# Fitting a nanobody to an aromatic surface of a DUF3304 protein

The site on this DUF3304 domain-containing protein from Gammaproteobacteria poses a mixed chemical problem. Its strands display tryptophan and tyrosine rings among charged side chains and polar backbone groups. A binder has to cover the rings while offering new partners to any polar groups it takes away from water.

The target sequence is: MPEGGSLRGYSYIDRPIYSYWVNDNWGGNLAAFGGGTTCCWSLGGGSVEVVWILSMSKEQQEQGMEQERHSVTLPMPERSREDRYLHVHFLPENRVELVWSPDFGSPLTDKLEQEYPRDG

The starting nanobody (VHH) is: EVQLVESGGGLVQPGGSLTLSCAASGFTISGYIMAWYRQAPGKKRELVAGVNTGGSTGYMDSVKGRFTISRDNAKNSVYLQMNSLRAEDTAVYYCAAADSLTKEISYWGQGTLVTVSS

A model of the two together, with the target as the first chain:
């Protein structure tokens, strides 16, 4: 198994993600419809838990609301020797899709942007 | 009483360095994933760096190669070495502890201000 890998996050939801995780690996925060990269986690195989916590607005924080946490457990996709990036896609209705690739860009970008068009 | 207390912030010129410290009391950090967040004026709080219970580290892309997070479980402390500082690194930096099982952020520090200005 190759050592280390980068998490690349892709948001297709209209709320910022304050924090996301692949197992114990902190993926960072993502703007609404945004992306980001963290390096250089040991990402393993098998089954993984993806956790993401949505940002609260200033009004929500002033109202004393608690963080909105979501999780899903899914199989880690197959990783080839050349794969450097685990692409983590956060989709509407609390869905997550994972794929390994050697490229900085996600192999799913064309499909998902057609399915979930972004404003702008 | 549970606390995370940050220190080491200050005014520094671009290209300079600072070391931030986070001392925990009232709990032991060994079971927690530890992180530094930052919040610049008018912006949302964002993850800067994290270190899990096994010592594996991750960094946001814009600080990779410039910042180094470390933990010292024996001293119950977490550190952020910040090198090659830029104006965009100006922010209040917060230490955070997340439960390794639930990933809930259990504790936040009060923050320490870092200002990068020439």
């Amino acid at each position: 198994m190759p050592e280390g890998g980068s998490l690349r996050g892709y948001s297709y939801i209209d709320r910022p993600i304050y924090s996301y995780w692949v197992n114990d690996n902190w993926g960072g925060n993502l703007a609404a419809f945004g992306g980001g990269t963290t390096c250089c986690w040991s990402l393993g195989g098998g089954s993984v838990e993806v956790v993401w916590i949505l940002s609260m607005s200033k009004e929500q924080q002033e109202q004393g609301m608690e963080q909105e946490r979501h999780s899903v457990t899914l199989p880690m996709p197959e990783r080839s020797r050349e794969d450097r990036y685990l692409h983590v896609h956060f989709l509407p209705e609390n869905r997550v899709e994972l794929v390994w690739s050697p490229d900085f860009g996600s192999p799913l970008t064309d499909k998902l942007e057609q399915e979930y068009p972004r404003d702008g | 009483e549970v606390q995370l207390v940050e220190s080491g912030g200050g005014l520094v010129q671009p290209g300079g360095s600072l070391t931030l410290s986070c001392a925990a009391s009232g709990f032991t950090i060994s079971g927690y994933i530890m992180a530094w967040y930052r919040q610049a004026p008018g912006k949302k709080r964002e993850l800067v760096a994290g270190v899990n219970t096994g010592g594996s580290t991750g960094y946001m892309d814009s600080v990779k190669g410039r910042f180094t997070i470390s933990r010292d479980n024996a001293k119950n402390s977490v550190y952020l070495q910040m090198n090659s500082l830029r104006a965009e690194d100006t922010a209040v930096y917060y230490c955070a502890a997340a439960d390794s099982l639930t990933k809930e952020i259990s504790y936040w520090g009060q923050g320490t201000l870092v200002t990068v200005s020439s």

All structures and binding effects described here are predicted by computation, and none is measured. Residues are numbered sequentially along each chain, not by an antibody scheme. Each round applies mutations to the running best nanobody, and they are carried forward only if the variant comes out ahead.

## CDR2 and the aromatic patch

Round 1 tests Y59S/I105N, and predicted binding is reduced. In the starting design, Y59 in CDR2 makes a backbone-to-backbone hydrogen bond with target C39, while I105 in CDR3 lies against target Y18 and W26. The variant cannot be placed reliably, so its contacts are unknown. Polar asparagine is plausibly a poor cover for two rings, although the mutations are not tested separately.

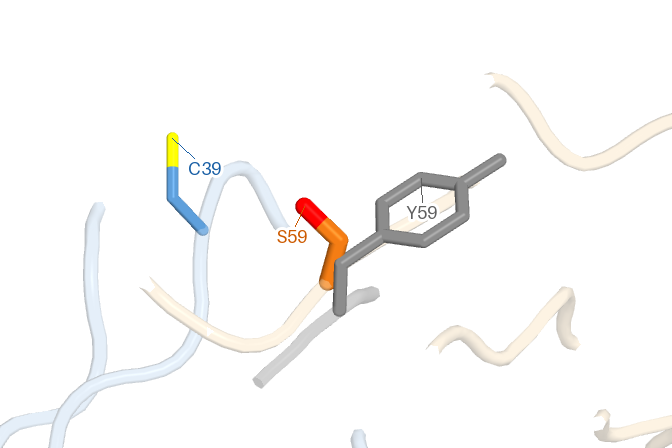
Y59S beside target C39, with the old side chain in gray, the new one in orange and the target in blue. In every panel, a dashed line is a polar contact in that particular model; only those that persist from model to model count as bonds in the text.

In round 2, T57Y/I105T comes out behind in the prediction. T57 in CDR2 originally only grazes target C39, C40 and W41, and no dependable structure shows where the tyrosine goes. Threonine at 105 keeps isoleucine's branching but offers less hydrocarbon to the target's rings, so either change could be costly.

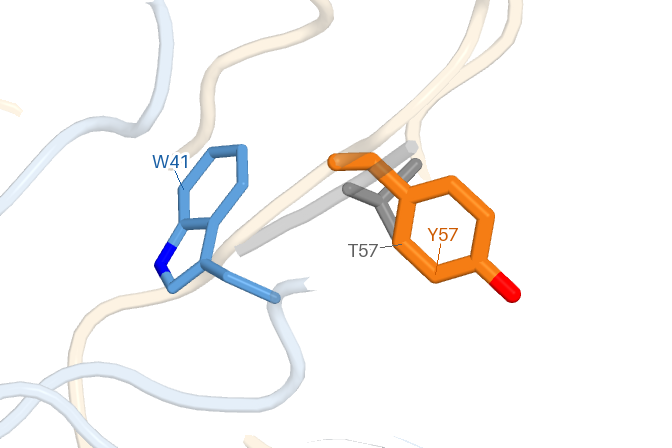
T57Y with target W41.

Round 3 brings G50K/N52D, which is computed to be unfavorable. In CDR2, G50 starts at the fringe of target W41, and N52 rests against target D24. The new arrangement is uncertain, but aspartate would put one negative charge beside another, and lysine needs room that glycine does not.

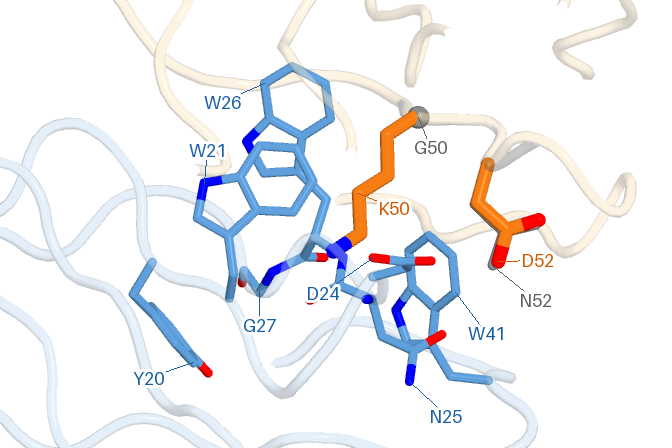
G50K/N52D laid onto the earlier design's pose, near target W21, D24, W26 and W41.

With K103R/I105Q, the round 4 variant is predicted to bind more weakly. K103 in CDR3 does two jobs in the running best: its chain lies along target W21 and V51, and its charged tip forms a salt bridge with target D24. The variant has no trustworthy placement. Arginine may alter that fit, or glutamine may be too polar for the rings beside position 105.

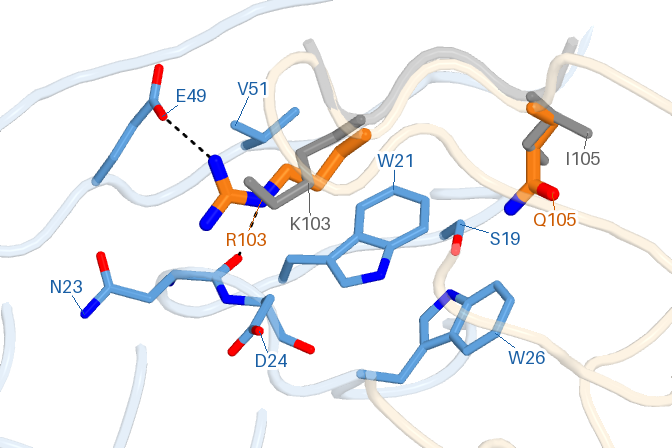
K103R/I105Q among target W21, D24, W26, E49 and V51.

Round 5, A35Y/A98L, gives a predicted loss. A35 in CDR1 touches target W26, and A98 in CDR3 touches target W21 and W26. When a methyl group already reaches a ring, little space may remain. Crowding is therefore a reasonable inference, though the modelled complex is too uncertain to confirm it.

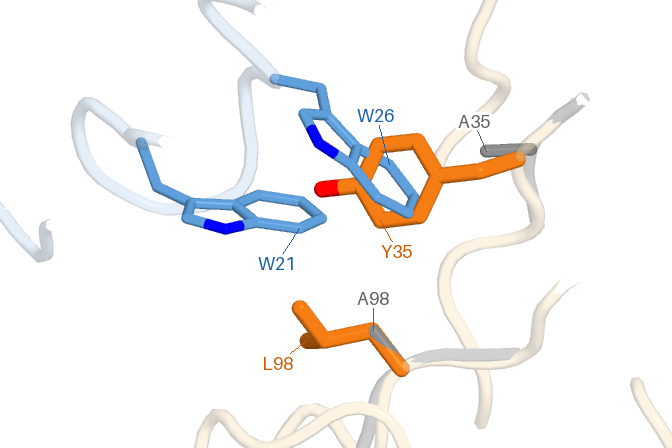
A35Y/A98L overlaid on the earlier design's pose, with target W21 and W26.

## CDR3 and the neighboring loops

Round 6 tests K103R/E104L, and predicted binding is improved. R103 gives up the salt bridge to target D24 for one with target E49. It stays against target W21 and hydrogen-bonds to the backbone of target N23, though it also approaches the like-charged target R69. Where E104 only brushed target R69, L104 settles against target I53. That new hydrophobic contact may contribute, but the credit belongs to the pair, which enters the running best.

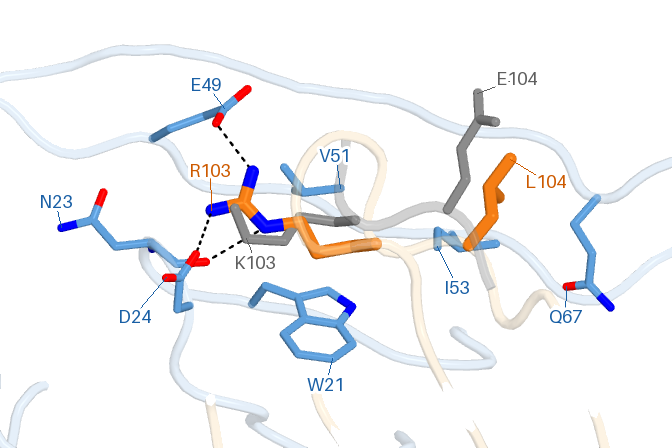
K103R/E104L with target W21, N23, D24, E49 and I53.

In round 7, T57L/G58M comes out far behind in the prediction. Both original CDR2 residues skim target C39, C40 and W41, and the variant finds no reliable binding position. Light contact need not mean spare room: glycine may allow a close approach or a backbone shape that methionine cannot.

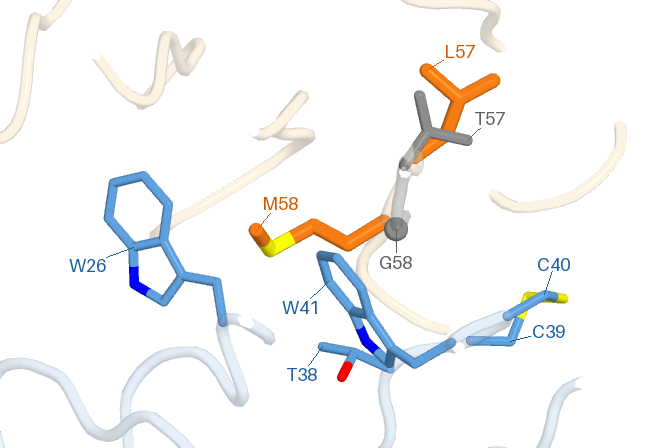
T57L/G58M beside target T38, C39, C40 and W41.

Round 8, A35M/L104M, gives a large predicted loss. The mutations alter A35's contact with target W26 and L104's with target I53, and what replaces those contacts is unresolved. Leucine to methionine is the milder exchange, so suspicion falls on enlarging position 35, as in round 5.

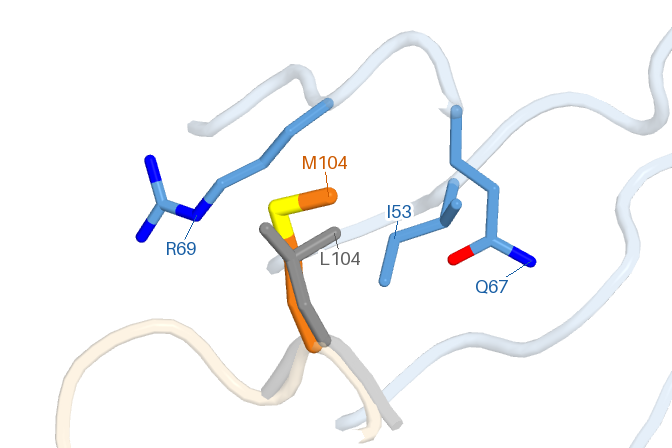
L104M near target I53, Q67 and R69.

Round 9 brings I33M/S56N/R103K, which is computed to be favorable. The restored K103 regains target V51 and the salt bridge to target D24, and the close approach to target R69 disappears. In CDR1, M33 keeps isoleucine's contacts with target W21 and D24 but, in this model, not W26. Position 56 in CDR2 remains marginal, near target W41 and S42. Better charge pairing is one possible explanation, and all three mutations are carried forward alongside L104.

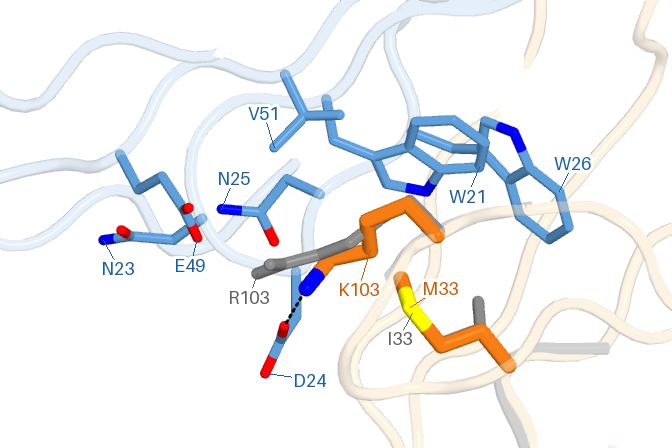
R103K and I33M among target W21, D24, W26, E49 and V51.

With K103N/I105W in round 10, predicted binding is sharply reduced. No credible complex emerges, so only the old contacts guide interpretation. Short, neutral asparagine cannot reproduce lysine's salt bridge to target D24, and tryptophan may be too bulky for isoleucine's place against target Y18 and W26.

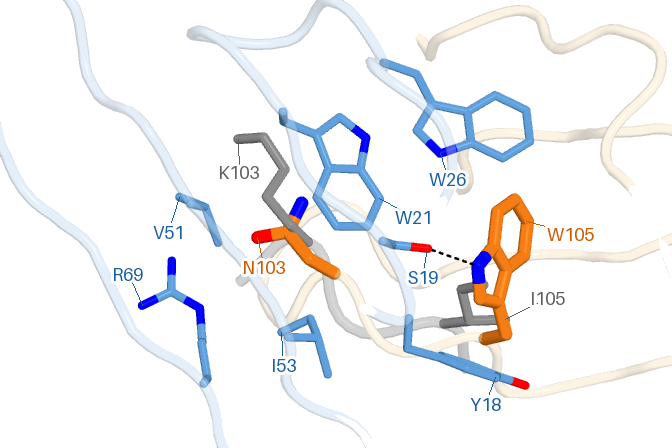
K103N/I105W with target Y18, W21, W26 and V51.

## The two flanks: target C39 and target I53

Round 11, Y59S/L104Y, gives a predicted gain. S59 preserves the hydrogen bond with target C39, which uses backbone atoms and needs no ring. L104 by now contacts target I53, Q67 and R69. Tyrosine keeps all of these and adds a hydrogen bond to the backbone of target Q67, plausibly suiting a partly polar surface. Both mutations join the running best, which also hints that I105N was the liability in round 1.

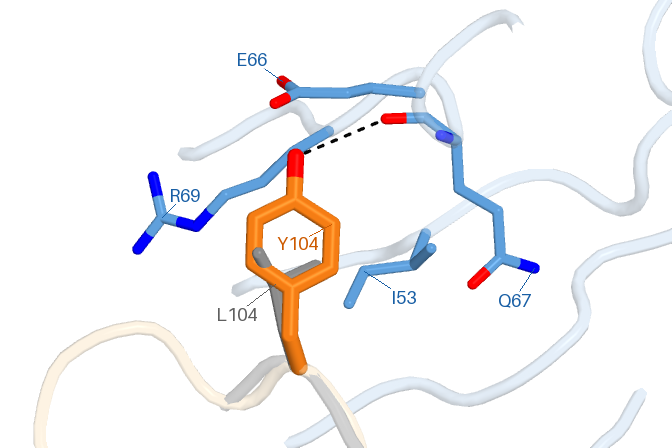
L104Y beside target I53, E66, Q67 and R69.

In round 12, Y104W/I105T is predicted to bind more weakly. W104 still covers target I53, Q67 and R69 but lacks tyrosine's hydrogen bond. T105 loses target W26 and scarcely reaches target Y18, while binder A98 also parts from target W26. Both the missing bond and the thinner cover over the rings may matter.

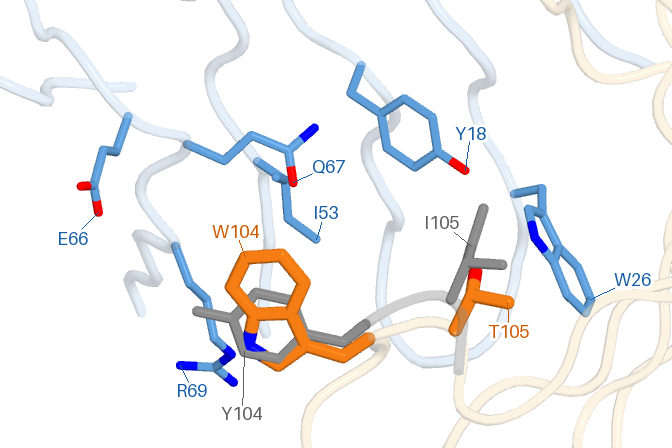
Y104W/I105T with target Y18, W26, I53, Q67 and R69.

Round 13 tests M33V/S59W, which is computed to be strongly unfavorable. M33 touches target W21, D24 and W26 in the running best, and the shorter valine loses D24. W59 lies against target C39 and C40, but the backbone hydrogen bond is gone. The large ring may gain surface contact at the expense of aligning the two backbones.

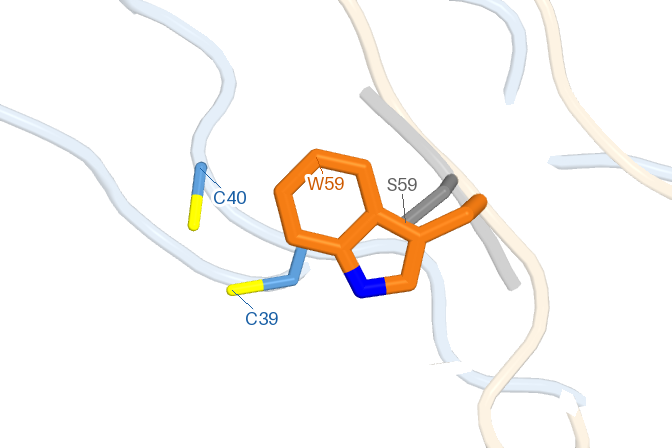
S59W beside target C39 and C40.

## The periphery and the CDR2 edge

In round 14, G31P/S106I comes out ahead in the prediction. Neither position 31 in CDR1 nor position 106 in CDR3 holds a consistent target contact, before or after. Elsewhere, framework Y37 gains a hydrogen bond to target S19, framework W108 regains contact with target Y18, and binder M33 loses target W21. Direct contacts do not explain the result, although proline and isoleucine could influence loop shape. Both mutations are kept.

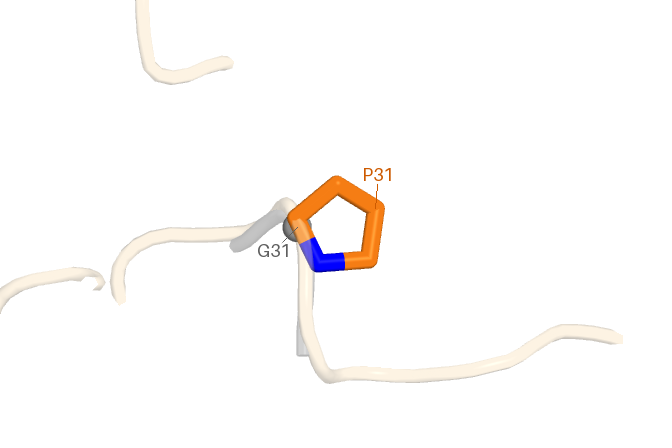
G31P, with no target residue close enough to be drawn.

Round 15 brings N56L/S59G, and predicted binding is greatly reduced. N56 only skirts target W41, whereas L56 meets target S42. G59 retains the backbone bond to target C39, but binder N52 loses its contact with target D24. These modest shifts do not readily account for so large a loss. Glycine may loosen this stretch of CDR2, but its effect is not isolated.

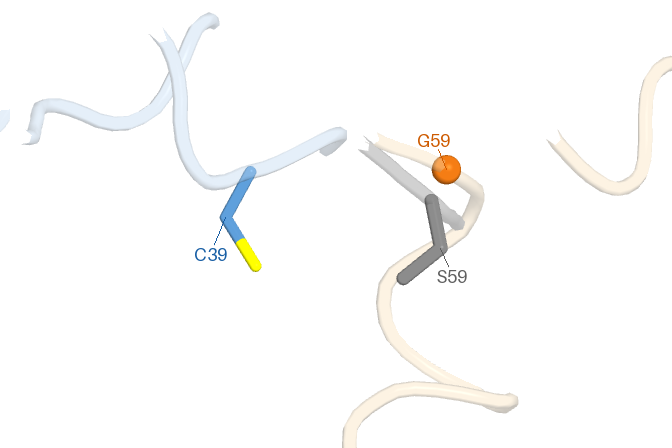
S59G beside target C39.

With T57Y/G58F, the round 16 variant is predicted to bind far more weakly. T57 and G58 lie lightly against target C40 and W41, with G58 also near target C39, and the variant cannot be positioned with confidence. As in round 7, two larger side chains may obstruct the approach of CDR2.

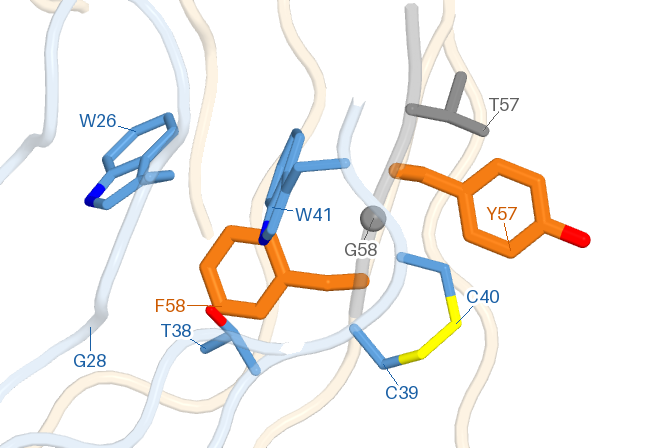
T57Y/G58F near target W26, T38, C39, C40 and W41.

## The whole interface

The overall best is the round 14 design, which is predicted to bind far more tightly than the start and has a confidently modelled interface. Relative to the start, it carries G31P/I33M/S56N/Y59S/E104Y/S106I.

Its sequence is: EVQLVESGGGLVQPGGSLTLSCAASGFTISPYMMAWYRQAPGKKRELVAGVNTGGNTGSMDSVKGRFTISRDNAKNSVYLQMNSLRAEDTAVYYCAAADSLTKYIIYWGQGTLVTVSS

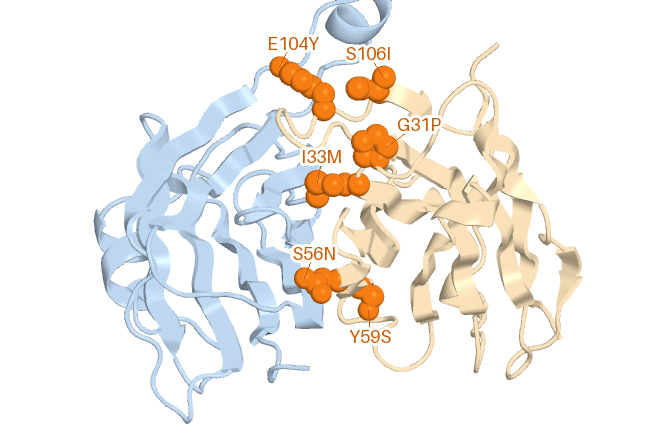
The final complex, with the target in pale blue, the binder in pale orange and side chains that differ from the start as orange spheres.

The predictions favor a close, largely nonpolar cover for the target's rings. Binder M33, A35, Y37, L47 and A98 surround target W26, while binder I105 and W108 meet target Y18. Alanine appears to suit positions 35 and 98, and isoleucine position 105. Every variant that changes them falls behind, though always with two mutations at once.

Around this core, the predictions favor side chains that combine packing with a polar bond. Lysine at 103 lies along target W21 and V51 while pairing with D24, and tyrosine at 104 covers target I53 and R69 while bonding to the Q67 backbone. On the other flank, binder S59 and D61 make backbone bonds with target C39 and T37, and serine is enough at 59. P31 and I106 are favored as a pair, perhaps through loop shape.

The changes to avoid, judging from the combinations modelled, are added bulk at binder positions 35, 57, 58 and 98, polar residues or tryptophan at 105, glycine or tryptophan at 59, new charges at 50 and 52, and loss of the positive charge at 103.